Shaping a minibinder for RsfS

A tryptophan on a helix of the ribosomal silencing factor RsfS is within reach of both helices of a 68-residue minibinder. Around it, this gammaproteobacterial target offers aromatic rings, leucines and charged side chains. Every structure and outcome here is a computational prediction, untested by experiment.

Target sequence: MSNVDINDVKNIVLESLDNLKTQNIVMIDVSKKSNFTDCLLIGTGTSSTHIKSISNEITENLKKNGYGKLIRGVELDSEWVLIDLFDIVINLMLDDTREFYSLEKLWSAEGSYDSKVTSV

Starting binder: SEEEFQEKLYAVREEYGKKVRQAQLDMMRSLKKGDMEAYNYYDEVFNLLIAEGNRKYNKVVEDYKKSQ

Co-folded model of the target and the binder:
Amino acid sequence: MSNVDINDVKNIVLESLDNLKTQNIVMIDVSKKSNFTDCLLIGTGTSSTHIKSISNEITENLKKNGYGKLIRGVELDSEWVLIDLFDIVINLMLDDTREFYSLEKLWSAEGSYDSKVTSV
Amino acid sequence: SEEEFQEKLYAVREEYGKKVRQAQLDMMRSLKKGDMEAYNYYDEVFNLLIAEGNRKYNKVVEDYKKSQ
Repeated sequence: MSNVDINDVKNIVLESLDNLKTQNIVMIDVSKKSNFTDCLLIGTGTSSTHIKSISNEITENLKKNGYGKLIRGVELDSEWVLIDLFDIVINLMLDDTREFYSLEKLWSAEGSYDSKVTSV
Repeated sequence: SEEEFQEKLYAVREEYGKKVRQAQLDMMRSLKKGDMEAYNYYDEVFNLLIAEGNRKYNKVVEDYKKSQ
């Protein structure tokens, strides 16, 4: 992965999320809990079709910009999509699914809700 | 060598990153089914994998520092 510009990847992802009107985008720095993952990106979609469309937009834009090899997996469920890009793990969820699973709490360093959460 | 060091770090990140994400997925699927016994099991697995991954990552770093 020596040729990856992580800031360029982040920008492509955030632009894709914005273009498809993804709601409540947060980026969580999880590096204090895990030495092997840098951040978690969570966004909310309005329907199963919407989160699948957002996922397709992200993966297509990454491929167009030469980052297709970063895509380690795409896991699809009716209410949830996970996209693994090594340093960034993206979770797209329906609103009630997002509150139900509480991923922000699961990844909180040292049990704190004061993790660095960044809204776009 | 620096290249071997980076390759070892990358291998730890790839292995434990996959395992942790799988445990997270299994937790969520268990919760969706209402299977709290499985949920609690995978929650424990998730935390154990993070600890083991951190330990292996740190060992690779320490071994490299000693070799310098």

That tryptophan is the target's W107, touched by the binder's V20 and Q24 from the first helix and F46 and I50 from the second. Substitutions are always in the binder, and each mutant is built on and compared with the reference, the best design so far.

Should we expect L31M/N47Y to be a downgrade from the starting design?

Result: No, it is predicted to be essentially a lateral move. M31 covers the target's F100 and Y101 as leucine does. Y47 reaches the target's K33 and L106, hydrogen bonding to the latter's backbone, but the binder's E14 loses its salt bridge to target R72. Neither substitution is kept.

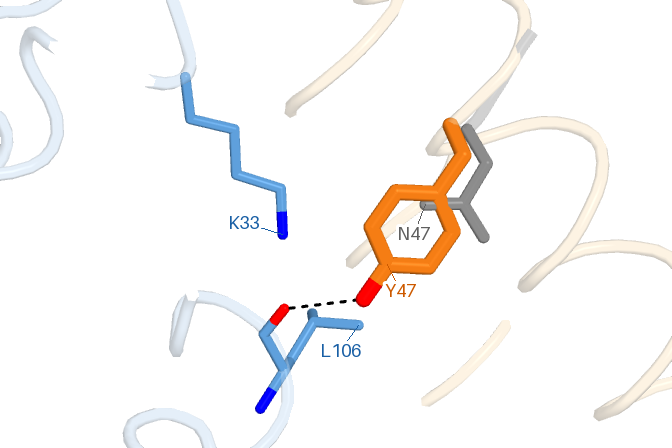
N47Y beside target K33 and L106, with the old side chain gray, the new one orange and target residues blue. In every panel, a dashed line is a polar contact in that particular model; the discussion ignores those that don't recur across predictions.

How does Y16F/F46Q bind compared with the reference?

Result: It is predicted to bind more weakly, with no reliable placement. In the reference, Y16 rests against the target's F36, and F46 against its L106 and W107. Polar glutamine may cover that greasy patch poorly, though the lost tyrosine hydroxyl could also matter.

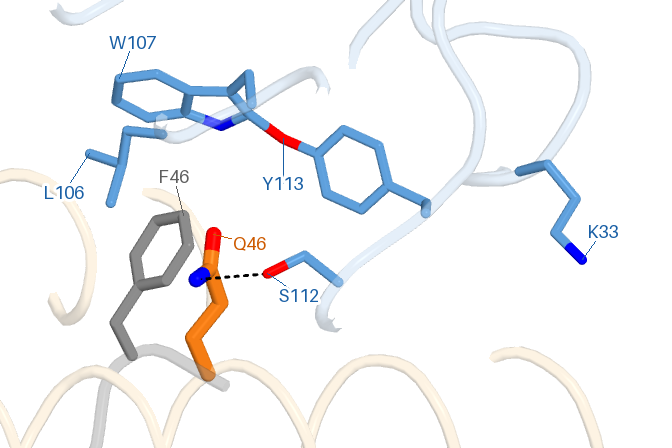
F46Q with target K33, L106 and W107.

Does Y10L/L49R favour or disfavour binding?

Result: It does neither in the model. L10 keeps the tyrosine's contact with target F86 while giving up M1, and R49 only grazes target F36. The M1 contact looks dispensable.

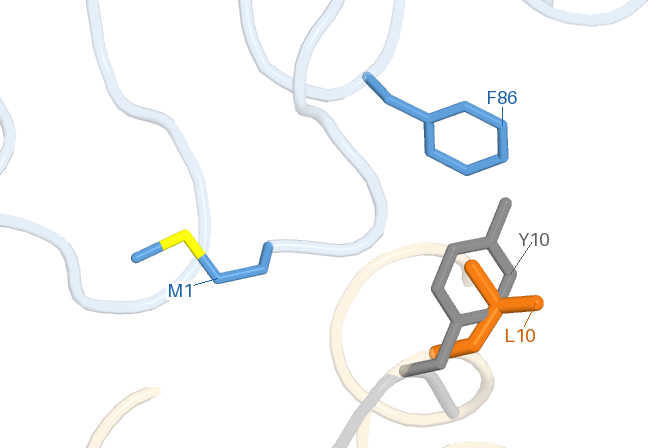
Y10L with target M1 and F86.

Is G17D/Y57F a step down?

Result: Yes, a predicted downgrade, and its position on the target is uncertain. G17 lies close to target F36, where a charged side chain might fit badly. Y57 leans on target N35, a polar neighbour that may prefer tyrosine. Either could be responsible.

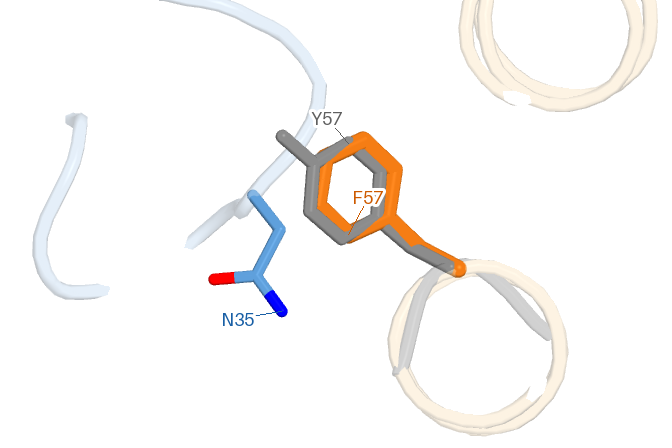
Y57F near target N35, overlaid on the reference pose.

How does binding compare for R13K/L31Y?

Result: It is expected to bind much as the reference does. K13 preserves arginine's contact with target F36 and its salt bridge to D87, suggesting that either positive side chain serves. Y31 touches target F100 but loses Y101, while the binder's R21 gains a salt bridge to target E75.

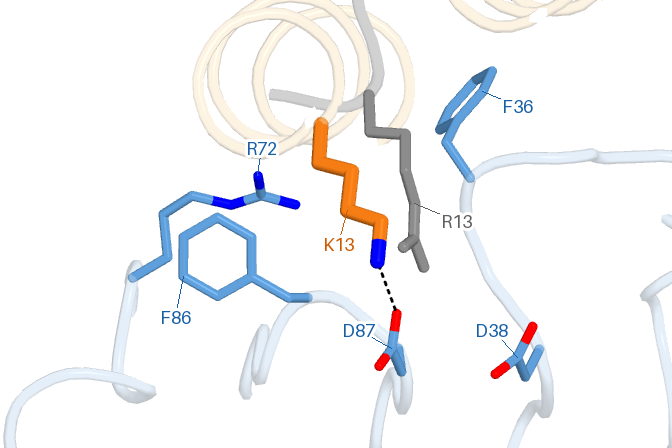
R13K with target F36, R72 and D87.

What does M28F/N54D do for binding?

Result: It is predicted to disfavour binding, and no trustworthy pose emerges. M28 normally nestles among the target's W80, Y101 and L103, while N54 hydrogen bonds to the backbone of its K33 and N35. Phenylalanine is more rigid than methionine, and aspartate cannot donate hydrogen bonds as asparagine does. This mutant cannot separate the two.

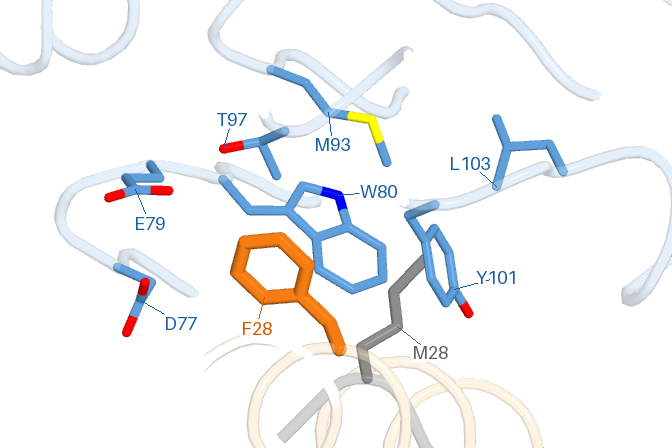
M28F among target W80, Y101 and L103.

Would Y10H/G17N be a downgrade?

Result: No, the prediction is about level. H10 retains target F86 and loses M1. N17 hydrogen bonds to the target's T37 and F36 backbone, so there is room for a side chain here, although the added bonds bring no net gain.

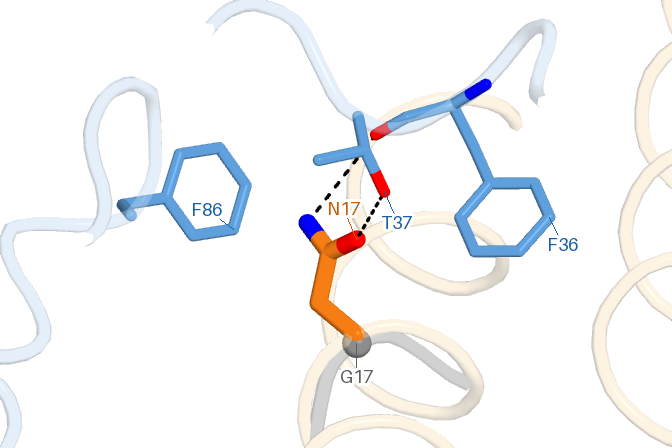
G17N with target F36 and T37.

How well does Y16N/F46W bind beside the reference?

Result: More weakly, by prediction, with no dependable pose. Asparagine removes the ring that meets target F36, and tryptophan may crowd target L106 and W107. Both mutants at this pair of positions fare worse, but neither tells us which position matters.

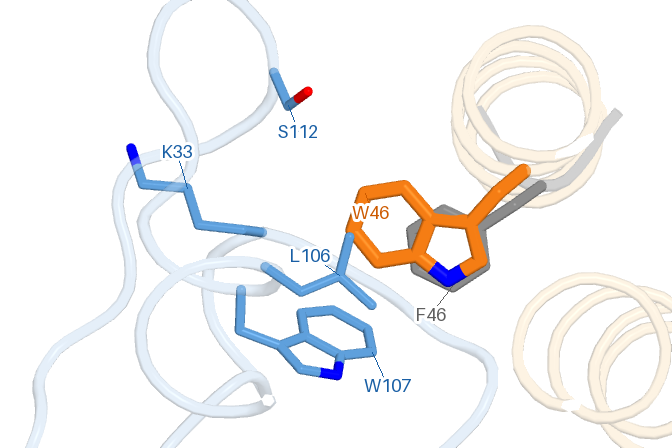
F46W with target L106 and W107.

Does K32M/N47Q help or hinder binding?

Result: It hinders computed binding, leaving the placement unresolved. K32 only brushes the target's S78 and Y101, and N47 its K33, so these contacts do not explain the loss.

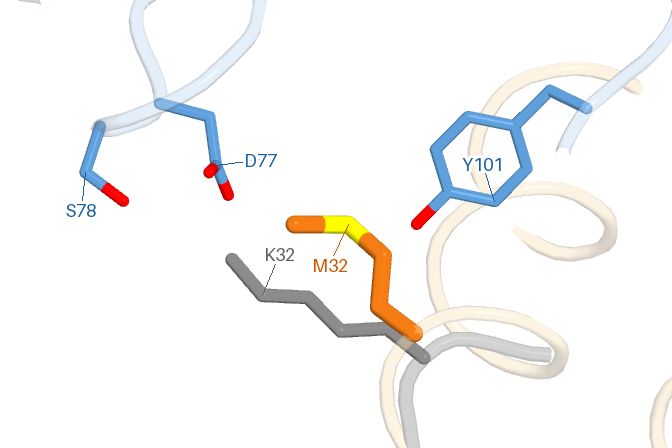
K32M near target D77, S78 and Y101, overlaid on the reference pose.

Should R21K/N58V count as a downgrade?

Result: No, it is modelled as a sideways move. K21 keeps the salt bridge to target D84 but no longer lies against L82. V58 gives up the hydrogen bond to target N35, which therefore seems inessential.

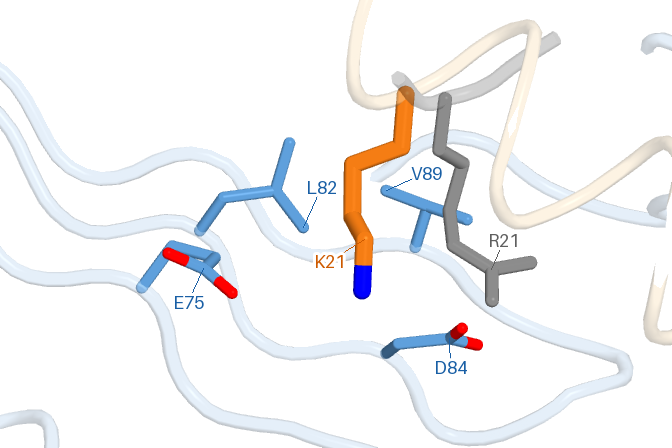
R21K with target L82 and D84.

How does K18Q/M28F compare in binding?

Result: Predicted binding is about the same. Neither K18 nor Q18 holds a steady contact. F28 keeps the target's W80 and Y101 and trades L103 for T97. Since phenylalanine can be accommodated, N54D becomes the likelier culprit in M28F/N54D.

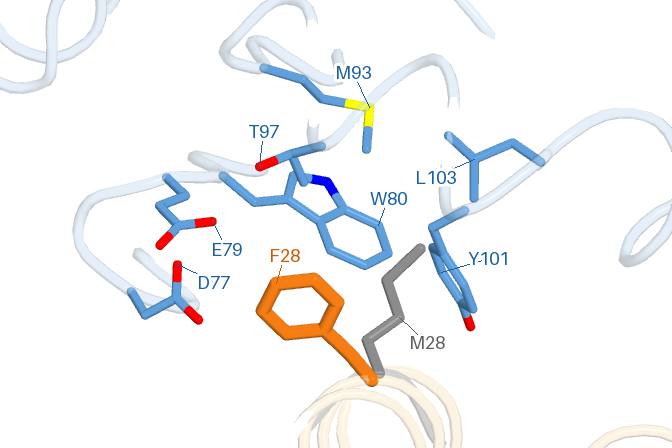
M28F with target W80, T97, Y101 and L103.

Does Y10E/Y57F favour binding?

Result: It disfavours binding in the model, which cannot settle on a pose. Glutamate would bring a charge beside target F86, where leucine and histidine are tolerated. Y57F now appears in two weaker mutants, suggesting its hydroxyl matters near target N35, though it is never tested alone.

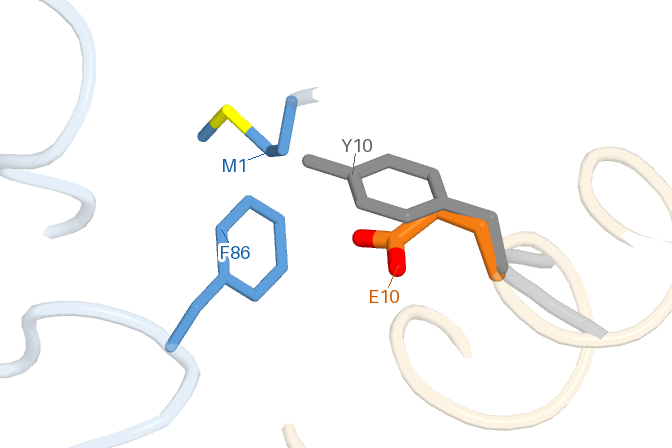
Y10E near target M1 and F86, overlaid on the reference pose.

Is E14D/R21V a downgrade?

Result: No, it is a large predicted upgrade and becomes the reference. The shorter D14 keeps the salt bridge to target R72 and also touches F86. V21 surrenders the salt bridge to target D84 but meets L82 and V89, a nonpolar pair that plausibly suits a compact hydrophobic residue. Elsewhere, the binder's K18 reaches target R72, and its R29 pairs with target E75. The two substitutions share the credit.

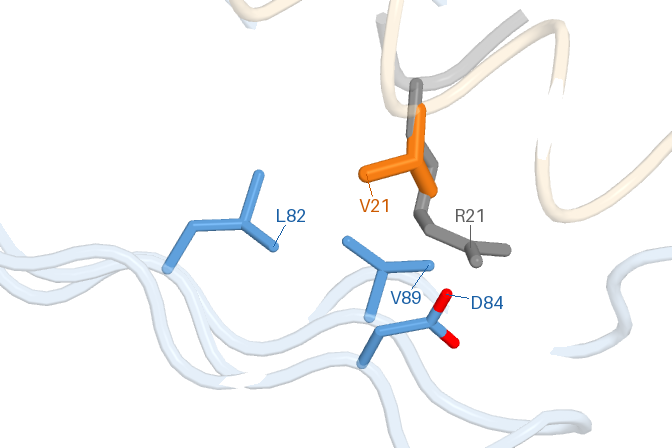
R21V with target L82, D84 and V89.

How does L25R/L31F bind compared with this new reference?

Result: It is predicted to bind far more weakly. R25 gains a salt bridge to target E75 but loses leucine's contact with L82, and the binder's V21 loses target V89. F31 lets go of target Y101, as Y31 does in an earlier, neutral mutant. Suspicion thus falls mainly on arginine disturbing the hydrophobic cluster.

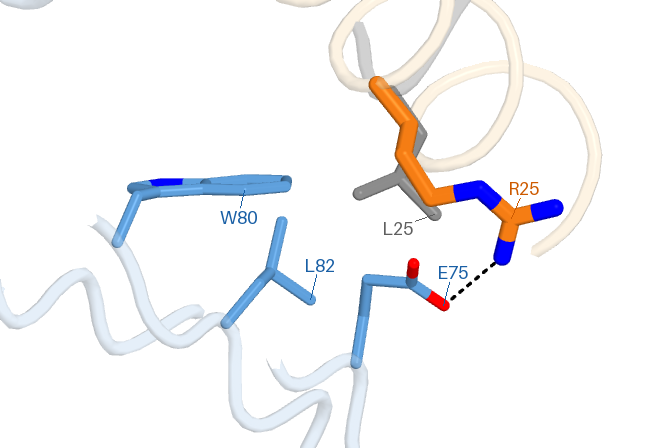
L25R with target E75, W80 and L82.

Does G53S/N58H favour or disfavour binding?

Result: It favours predicted binding, and both substitutions are carried forward. S53, like glycine, merely skims target F36, while H58 exchanges a hydrogen bond to target N35 for a glancing touch. The contacts offer little explanation, though serine generally suits a helix better than glycine.

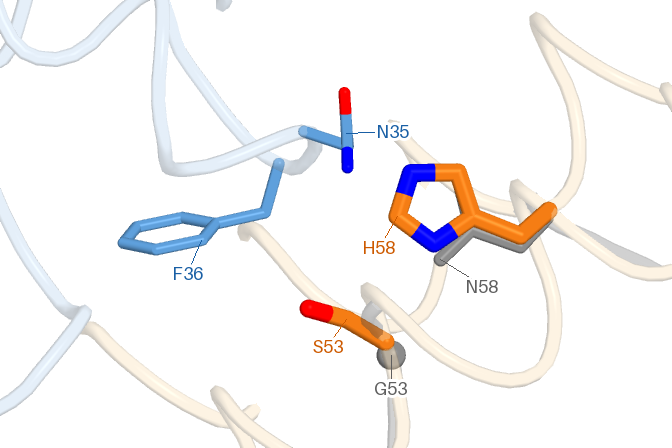
G53S and N58H with target N35 and F36.

Should we consider R29N/D43Y a downgrade?

Result: No, a predicted upgrade, and both substitutions are kept. N29 abandons the salt bridge to target E75. Y43 lies against target L106, which aspartate hardly reaches. Covering that leucine with a ring may outweigh the lost charge pair, but neither change is isolated.

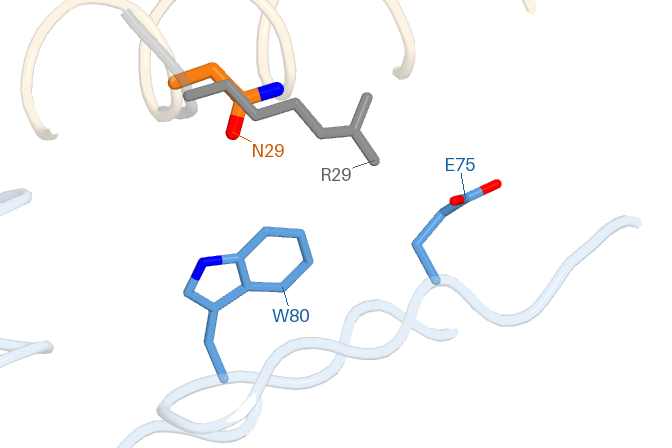
R29N with target E75 and W80.

The best design overall carries E14D/R21V/R29N/D43Y/G53S/N58H. It is predicted to bind far better than the start, with a confidently modelled interface.

Final binder: SEEEFQEKLYAVRDEYGKKVVQAQLDMMNSLKKGDMEAYNYYYEVFNLLIAESNRKYHKVVEDYKKSQ

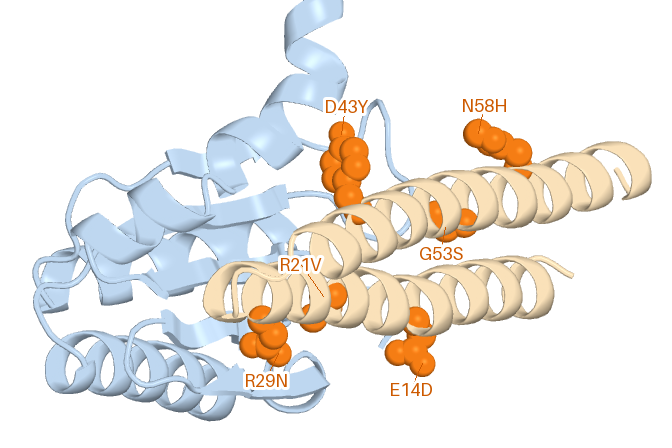
The final complex, with the target pale blue, the binder pale orange and the substituted side chains as orange spheres.

What, then, does this target want? The predictions favour a hydrophobic centre. The binder's V21 and L25 cover target L82, V89 and W80, and its M28 and L31 meet the aromatic group of target W80, F100 and Y101. Binder V20, M27, Y43 and F46 cover target L106 and W107, while I50 meets target F36.

Around that centre, they favour matched polar partners: a positive residue at binder position 13 for target D87, a short acid at 14 for target R72, Q24 bonding to target N91 and W107, and N54 and Y57 along the target's K33 to N35 loop. Binder positions 10, 31 and 58 accept some variety.

The predictions argue against arginine at 25, aspartate at 17 or 54, glutamate at 10, and replacing Y16, F46 or Y57, although each warning comes from paired substitutions. An extra salt bridge is no assurance of progress, and the models seem to prefer keeping the target's nonpolar surface covered.